Editing a minibinder against a bacterial phytanoyl-CoA dioxygenase

The most distinctive residue at this site is a tryptophan, sitting on a helix among arginines and a glutamate. It belongs to a bacterial phytanoyl-CoA dioxygenase, the target of a 63-residue minibinder. None of these binders was made or assayed, so both structures and outcomes are predictions.

Target sequence: MSGLSDVLKNEYTGKLLDLTGVRKPPFVPDLNTKHYRAPLVEAGGGYVQLKKYAGPEIPASEWESLEYTTYKSDPFTFFAPITSPTGKIEMIGAAEVGKEELECVPTPNAEKCPTIMAWLDSIGANYGRVQLLRMKPNTIREARWGLHQDNNNMKNPDSNGWIVRVWHEFTNDATSRLLVRSERFNKKTEYQIPLPAGQQAVVDSERLWHGGAHSGTHTRYALIASFESSPALNDWIQAQVPQFGIAQWPGSDERAQ

Starting binder: MSSDDSYSLPDDVAEVLEATGDPDAPRFRRALEDGNNDEQFRLFARFARQRGATDLLRLFEDD

A model of the two together, with the target as the first chain:
């Protein structure tokens, strides 16, 4: 494994740093931890397409009527926390209040979305932060500019499972995508995950560089839930994998090192 | 889709512009604080062009 080597392979990071004579190493997630990792997520290179949701119809009011707010660092992207580290309607990092990602607790929004909560509980695996994303239109350039990796495992002891995100799209918008790259500055590793209404997916959002893209004229809504990797989660993923199996994508050849 | 942040190219660009005394640094910082991604990218593109690094722009633009 060569996390630093992977960063240095991204020549465009080096060019930016060289342009100014100011060198600041990029964040490299610690992929050598002893966390349990779900084999199906690893087989998908950090992304697993799941079947569309087939449970009881989720009323649109469950995502439209929630209380939305923003992260301090991104006041223009709206989230409705269903759980949060404090139990309040606020977007704050669990580590900022001395907590692990899995220690999030319900907010008042949870009472407003019982069908969503029943779905989350039916997965049968340990989850922490759960939030709805409400997203205005942007461009692919904006999504690429905003590519980032999560840090959900910052306070996740090695004896626990690796935290991944489960995704559930609510809006029927052919323009909605989750843009991912296994290497931030390598466009050949990019895939634009289609997100029609009801689409479910699992994304290792700390491993993969990702950003939301949505060029339609209406508001996009999606749920994002942090789950601890476990045999139970892997079993649920196995039950949700489409008939065609684990999809390969341009970045799936670069497995965790 | 998450909070964090350990690494952010726009934040790194702001720091680079500020450290070098680039005339666009205050304007980039304001665009960053305002969430104005178009302005951020426009100023980054100007910076890159002035230094002959326009190949970086292809990473972000449509094919």
């Amino acid at each position: 494994m060569s996390g630093l080597s992977d960063v240095l392979k991204n020549e465009y990071t080096g060019k930016l740093l060289d342009l100014t004579g100011v060198r600041k190493p990029p964040f490299v997630p610690d992929l050598n931890t002893k966390h349990y990792r779900a084999p199906l997520v690893e087989a998908g290179g950090g992304y697993v397409q799941l079947k569309k949701y087939a449970g009881p119809e989720i009323p649109a009011s469950e995502w439209e009527s929630l209380e939305y707010t923003t992260y301090k660092s991104d006041p223009f992207t709206f989230f409705a926390p269903i759980t949060s580290p404090t139990g309040k309607i606020e977007m704050i990092g669990a580590a900022e209040v001395g907590k692990e990602e899995l220690e999030c607790v319900p907010t008042p929004n949870a009472e407003k979305c019982p069908t969503i909560m029943a779905w989350l509980d039916s997965i049968g695996a340990n989850y922490g932060r759960v939030q709805l994303l409400r997203m205005k239109p942007n461009t692919i350039r904006e999504a690429r500019w905003g590519l980032h990796q999560d840090n959900n495992n910052m306070k996740n002891p090695d004896s626990n499972g690796w935290i991944v995100r489960v995704w559930h799209e609510f809006t029927n918008d052919a323009t909605s995508r989750l843009l991912v790259r296994s290497e931030r500055f390598n466009k050949k590793t990019e895939y634009q995950i289609p997100l029609p209404a009801g689409q479910q997916a699992v994304v290792d959002s700390e491993r993969l560089w990702h950003g939301g893209a949505h060029s339609g004229t209406h508001t996009r809504y999606a749920l994002i839930a942090s789950f601890e990797s476990s045999p139970a989660l892997n079993d649920w993923i196995q039950a949700q994998v489409p008939q065609f199996g684990i999809a390969q994508w341009p970045g799936s050849d670069e497995r965790a090192q | 889709m998450s909070s964090d942040d350990s690494y952010s190219l726009p934040d790194d660009v702001a720091e680079v512009l500020e450290a070098t005394g680039d005339p666009d640094a205050p304007r980039f910082r304001r665009a960053l604080e305002d969430g104005n991604n178009d302005e951020q990218f426009r100023l980054f593109a100007r910076f890159a062009r002035q230094r002959g690094a326009t190949d970086l722009l292809r990473l972000f633009e449509d094919d």

That tryptophan, target W145, was surrounded at the start by binder L9, P10, F28, N37, Q40, F41, F44 and F60. Nearby, binder D38 and D62 formed salt bridges with target R141 and R144. Each design was built on the best binder so far, called the parent sequence, and compared with it. All edits were to the binder.

With S6->E/D34->E included, the binder was predicted to track the parent sequence closely. On the binder's strand, S6 had grazed target N151, whereas E6 lay against target H148, and the pose shifted. Position 34, in helix 2, had no lasting contact either way. Neither edit was kept.

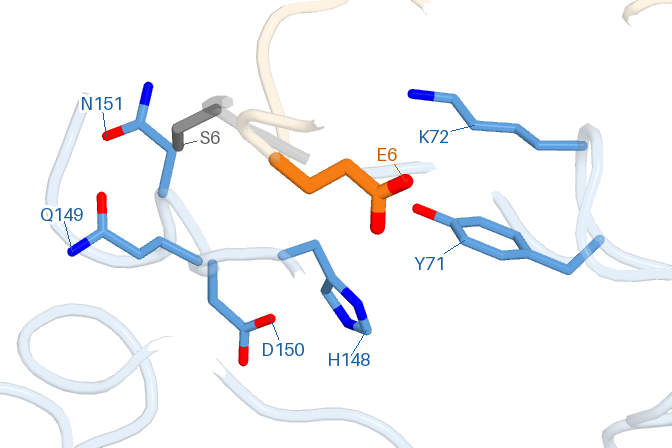
S6->E near target H148 and N151, with the old binder overlaid on the new pose (old side chain gray, new orange, target residues blue). Here and below, any dashes link polar atoms that lie close in one sampled model; some don't hold up in repeat predictions, and the text doesn't count them.

Effect on affinity of S2->Y/L59->V: none expected. In the N-terminal loop, S2 had only brushed target Y71, while Y2 hydrogen-bonded to target T77 and rested against F79 and H148. In helix 4, V59 kept leucine's contacts with target R181 and F185 and added K187. The contacts don't explain the lack of gain, and the parent stayed.

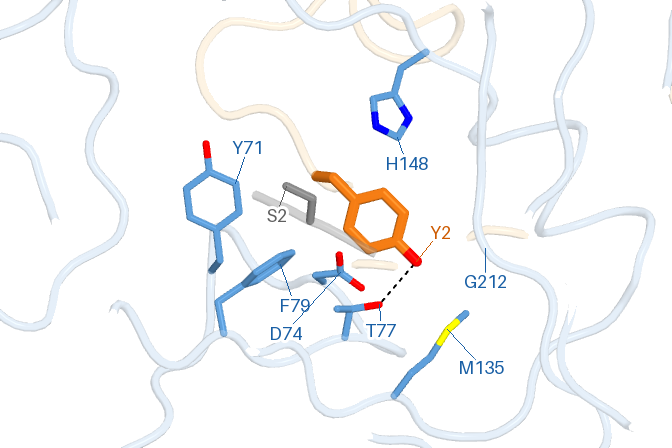
S2->Y near target T77, F79 and H148, with the old binder overlaid on the new pose.

Versus the parent sequence, the S2->L/A53->F variant was modelled as an equally good binder. L2 leaned on target Y71 and made a backbone hydrogen bond to it, and loop residue 53 newly reached target L16. Binder L9 lost target F185, which may have offset those additions. The edits were dropped.

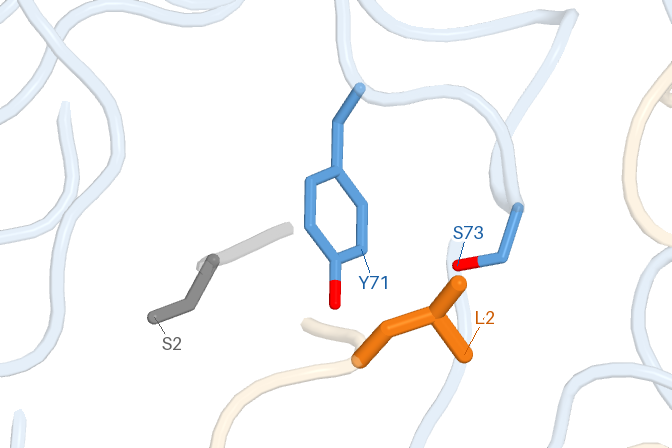
S2->L near target Y71 and S73, with the old binder overlaid on the new pose.

It seemed that F28->W/L56->F, placed in the parent sequence, was very unfavorable to predicted binding. F28, in helix 2, had sat against target W145, and L56, in helix 4, had skimmed target L16. The variant had no reliable pose. Larger rings may have crowded the fold or the interface, though neither edit was tried alone.

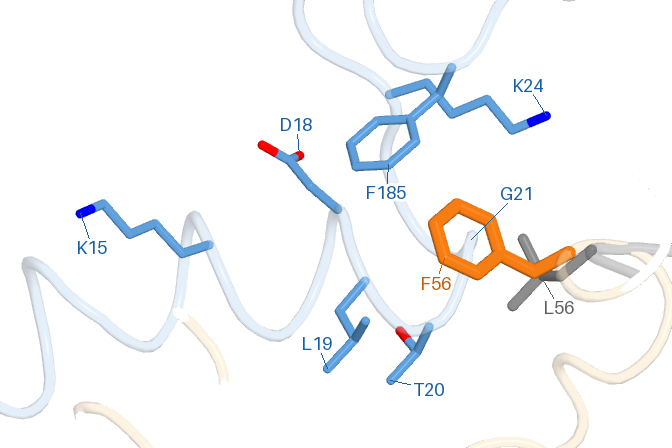
L56->F near target K15, L19 and F185.

Honestly, the G35->F/F44->L mutant looked like a big step backward in the prediction, and could not be placed with confidence. F44, in helix 3, had contacted target W145, and leucine may have filled that space poorly. G35 had no steady contact, but its loop might have needed glycine's flexibility.

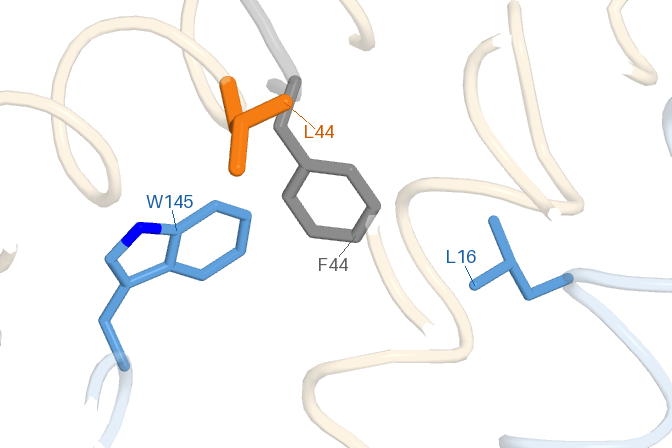
F44->L near target L16 and W145, with the variant overlaid on the parent's pose.

With Y7->K/F47->V in place, the binder was expected to roughly match the parent sequence. Strand residue 7 traded packing against target F27 for glancing contact with H148, R184 and W209, and position 47, in helix 3, let go of target L19. Neither ring appeared essential at this stage. The parent was retained.

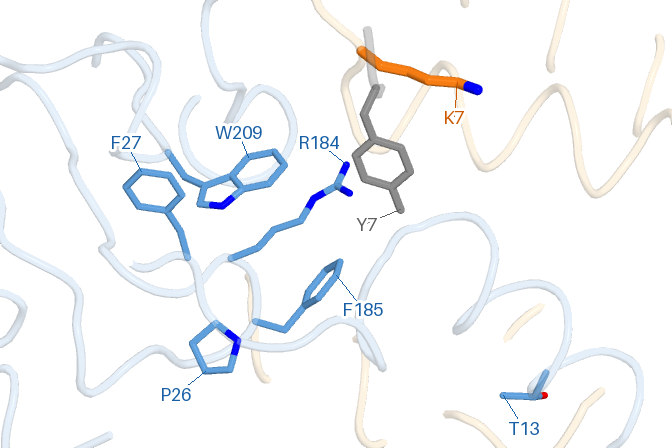
Y7->K near target F27, R184 and W209.

Predicted effect on affinity of L56->Q/E61->M: strongly detrimental. No dependable pose emerged. Tail residue E61 had bonded to target R144 and K187 through backbone hydrogen bonds, and its charge probably suited that basic patch. L56 had hardly met the target, so any harm from glutamine may have been to the fold.

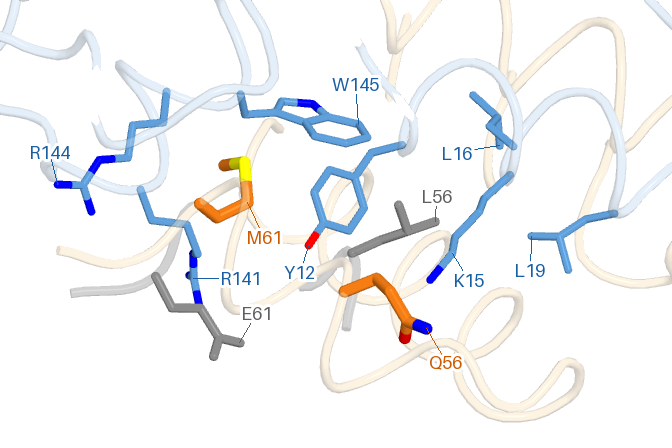
L56->Q/E61->M near target L16, R141 and R144, with the variant overlaid on the parent's pose.

Versus the parent sequence, the N37->W/F41->Y variant was predicted to be the stronger binder. In helix 3, N37 had touched target E142 and W145. W37 kept both, spread across target S73, D74, P75, F76 and G146, and hydrogen-bonded to the S73 backbone. An indole suits such a spot, offering a broad face and a hydrogen bond donor. Y41 contacted target R141 and W145 as F41 had. Elsewhere, binder S8 gained a backbone hydrogen bond to target R184, and binder D63 lost its salt bridge with target K187. W37 looked influential, but the edits came together. This design became the parent sequence.

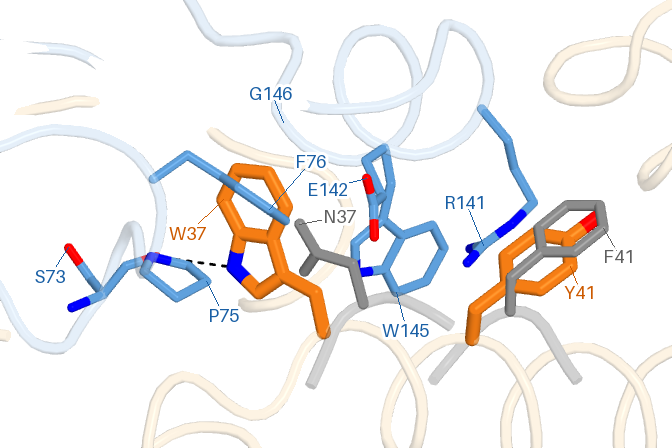
N37->W/F41->Y near target S73, P75, F76, R141 and W145.

It seemed that D12->L/L59->Y, placed in the new parent sequence, was unfavorable to modelled binding. D12, in helix 1, had been salt-bridged to target R184, which leucine could not replace. Y59 preserved the contacts with target R181 and F185. Binder Y7 and S8 lost their hold on target N151 and R184, and these losses perhaps outweighed the return of binder D63's salt bridge.

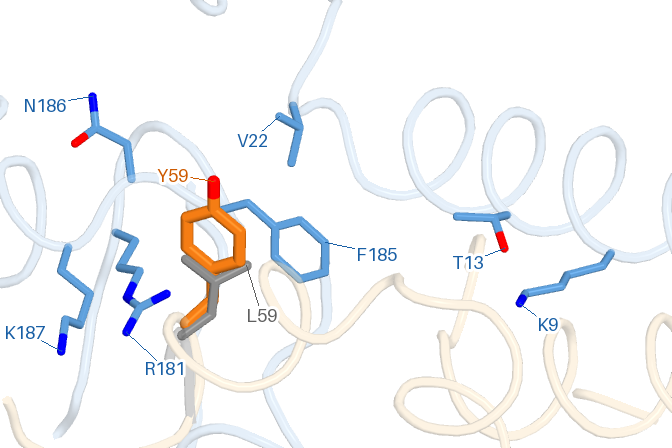
L59->Y near target R181, F185 and K187.

Frankly, the D12->H/F44->I mutant looked like a major computed setback, with no trustworthy pose. It removed both the acid paired with target R184 and a ring lying against target W145. Either loss could have been responsible.

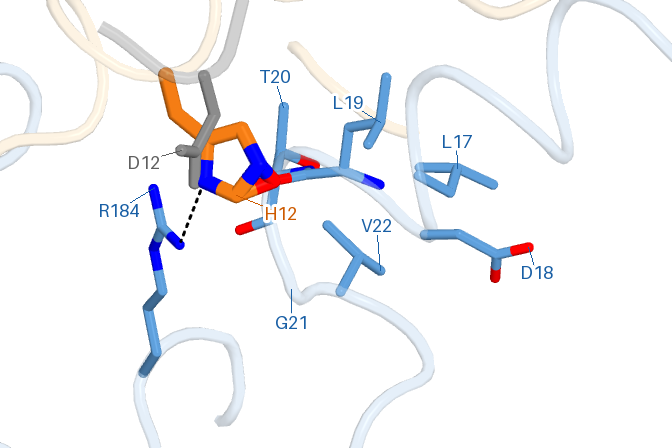
D12->H near target D18, T20 and R184.

As long as Y41->R/L59->K was included, the binder was predicted to fall far short of the parent sequence. Its placement was uncertain. Y41 had lain against target R141 and W145, and L59 against target F185, near R181. Putting positive charges on these packing positions, beside arginines, plausibly caused repulsion.

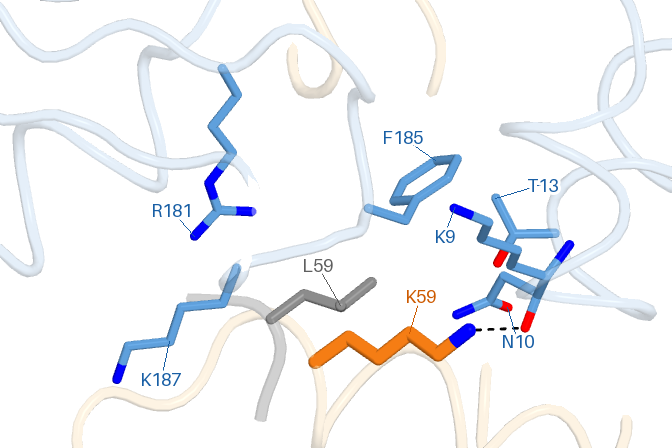
L59->K near target R181, F185 and K187.

Expected effect on affinity of D5->H/F60->S: severely detrimental. Loop residue D5 had lightly touched target A95 and N151, while F60, in helix 4, had pressed against target R144 and W145. There was no convincing pose to inspect, but serine probably left a gap where the ring had been.

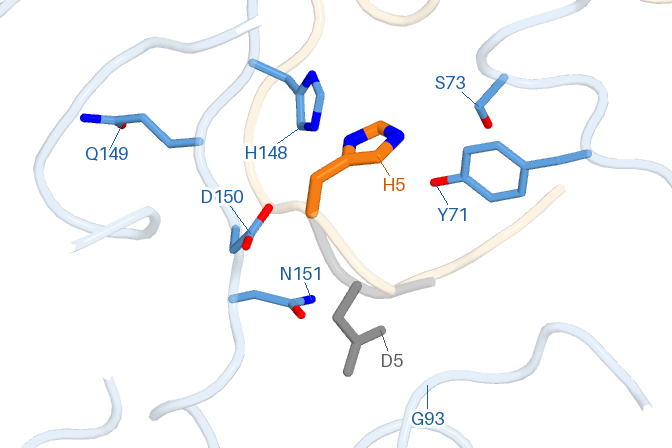
D5->H near target H148, D150 and N151.

Versus the parent sequence, the R58->W/L59->Y variant was computed to be much the weaker binder. Yet these helix 4 positions kept their backbone hydrogen bonds to target K187 and R181, and Y59 touched target Y12 as well as F185. The contacts don't account for the drop.

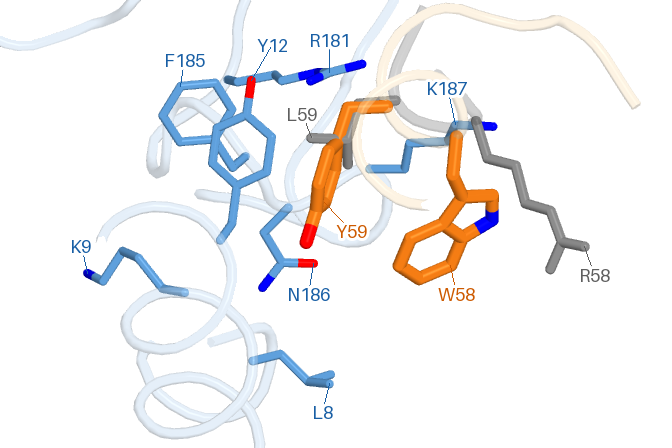
R58->W/L59->Y near target Y12, R181, F185 and K187.

It seemed that W37->H/D55->E, added to the parent sequence, hurt predicted binding. H37 merely grazed target E142, giving up the loop from S73 to F76 along with W145. Position 55, in helix 4, had no steady contact in either form, so the smaller ring at 37 was the likelier cause.

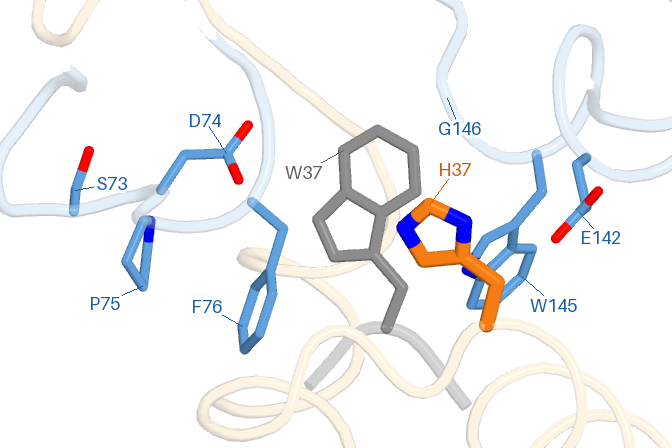
W37->H near target S73, P75, F76, E142 and W145.

Honestly, the L9->I/F47->Y mutant looked like an improvement in the prediction. In helix 1, I9 stayed on target W145 but gave up leucine's contact with F185. F47 had been resting on target L16, whereas Y47 had no steady partner. Those losses don't explain a gain, though the binder may have packed better internally. Both edits were carried into the parent sequence.

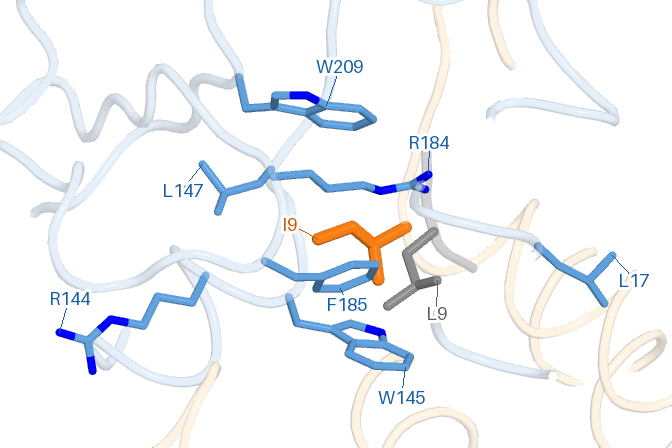
L9->I near target W145, L147 and F185.

With P10->Y/D63->W included, the binder was expected to underperform the parent sequence badly, and no pose was credible. P10 had met target W145 from the start of helix 1, where a compact, rigid proline may have fitted better than tyrosine. Terminal D63 had only brushed target K187, though replacing it removed an acid near a basic surface.

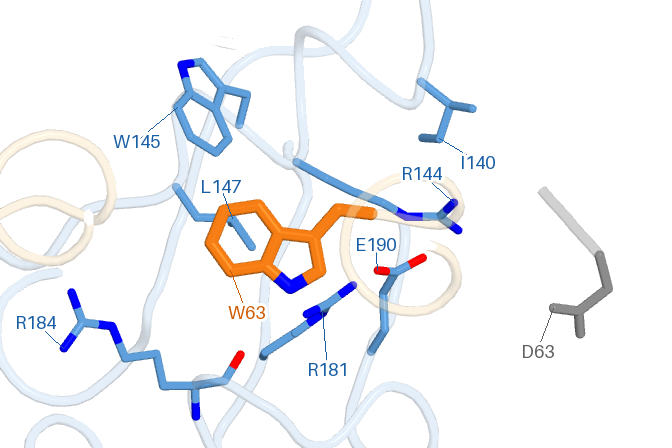
D63->W near target I140, R144 and R181, with the variant overlaid on the parent's pose.

Modelled effect on affinity of F28->G/E33->H: strongly detrimental. In helix 2, position 28 lost target W145, and position 33 lost a faint touch on target K72. The pose shifted, with binder V13 moving against target W145 and binder Y7 leaving target N151 for W209. Glycine likely opened a cavity and loosened the helix.

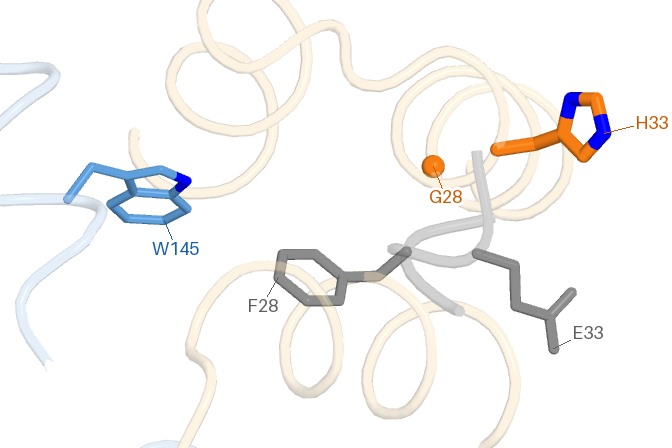
F28->G/E33->H shown with target W145.

Versus the parent sequence, the Y41->I/A53->L variant was predicted to be a far weaker binder. I41 still met target R141 and W145, and position 53 stayed clear of the target, but binder W37 no longer packed against target S73. A flat ring at 41 may have suited the arginine and indole better than a branched chain.

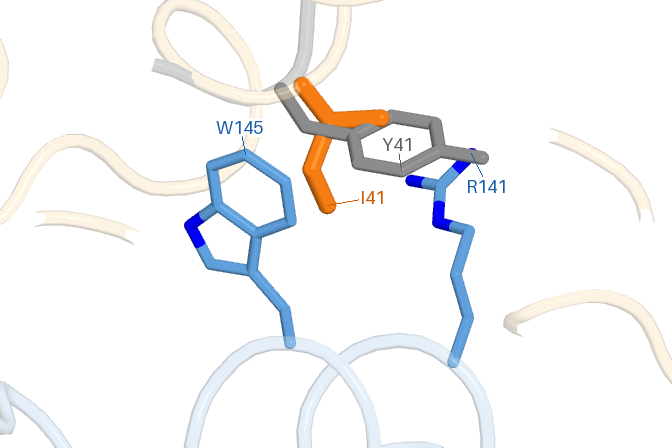
Y41->I beside target R141 and W145.

The best design overall carried L9->I/N37->W/F41->Y/F47->Y. It was predicted to bind far better than the starting binder, with a confidently modelled interface.

Final binder: MSSDDSYSIPDDVAEVLEATGDPDAPRFRRALEDGNWDEQYRLFARYARQRGATDLLRLFEDD

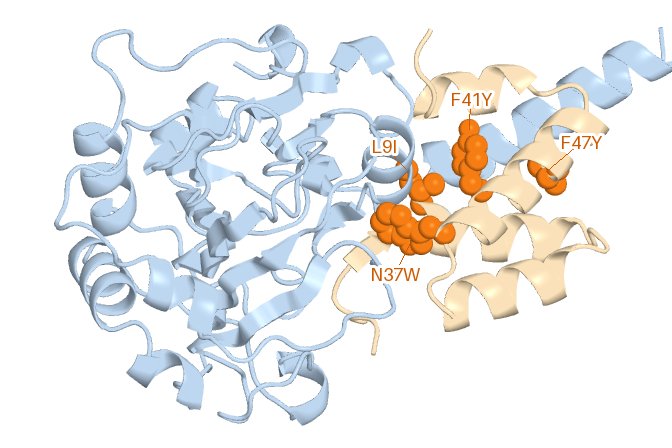
The final complex, with the target pale blue, the binder pale orange and the side chains changed by L9->I/N37->W/F41->Y/F47->Y as orange spheres.

For this target, the predictions favored a snug, largely aromatic pocket around its W145, built from binder I9, P10, F28, Y41, F44 and F60, with a hydrogen bond from Q40. They also favored tryptophan at binder position 37, large enough to span from target W145 to the loop at S73. Around that core, binder acids D12, D38 and D62 paired with target R184, R141 and R144, while binder Y7, S8 and residues 58 to 61 made backbone hydrogen bonds.

The things to avoid were inferred from paired edits: resizing the ring at binder 28, losing rings at 41, 44 or 60, shrinking 37, replacing P10 or the acid at 12, and adding positive charge beside the target's arginines. At binder 59, designs with leucine or valine fared better than those with tyrosine or lysine. Extra contacts from positions 2 and 6 brought no predicted benefit.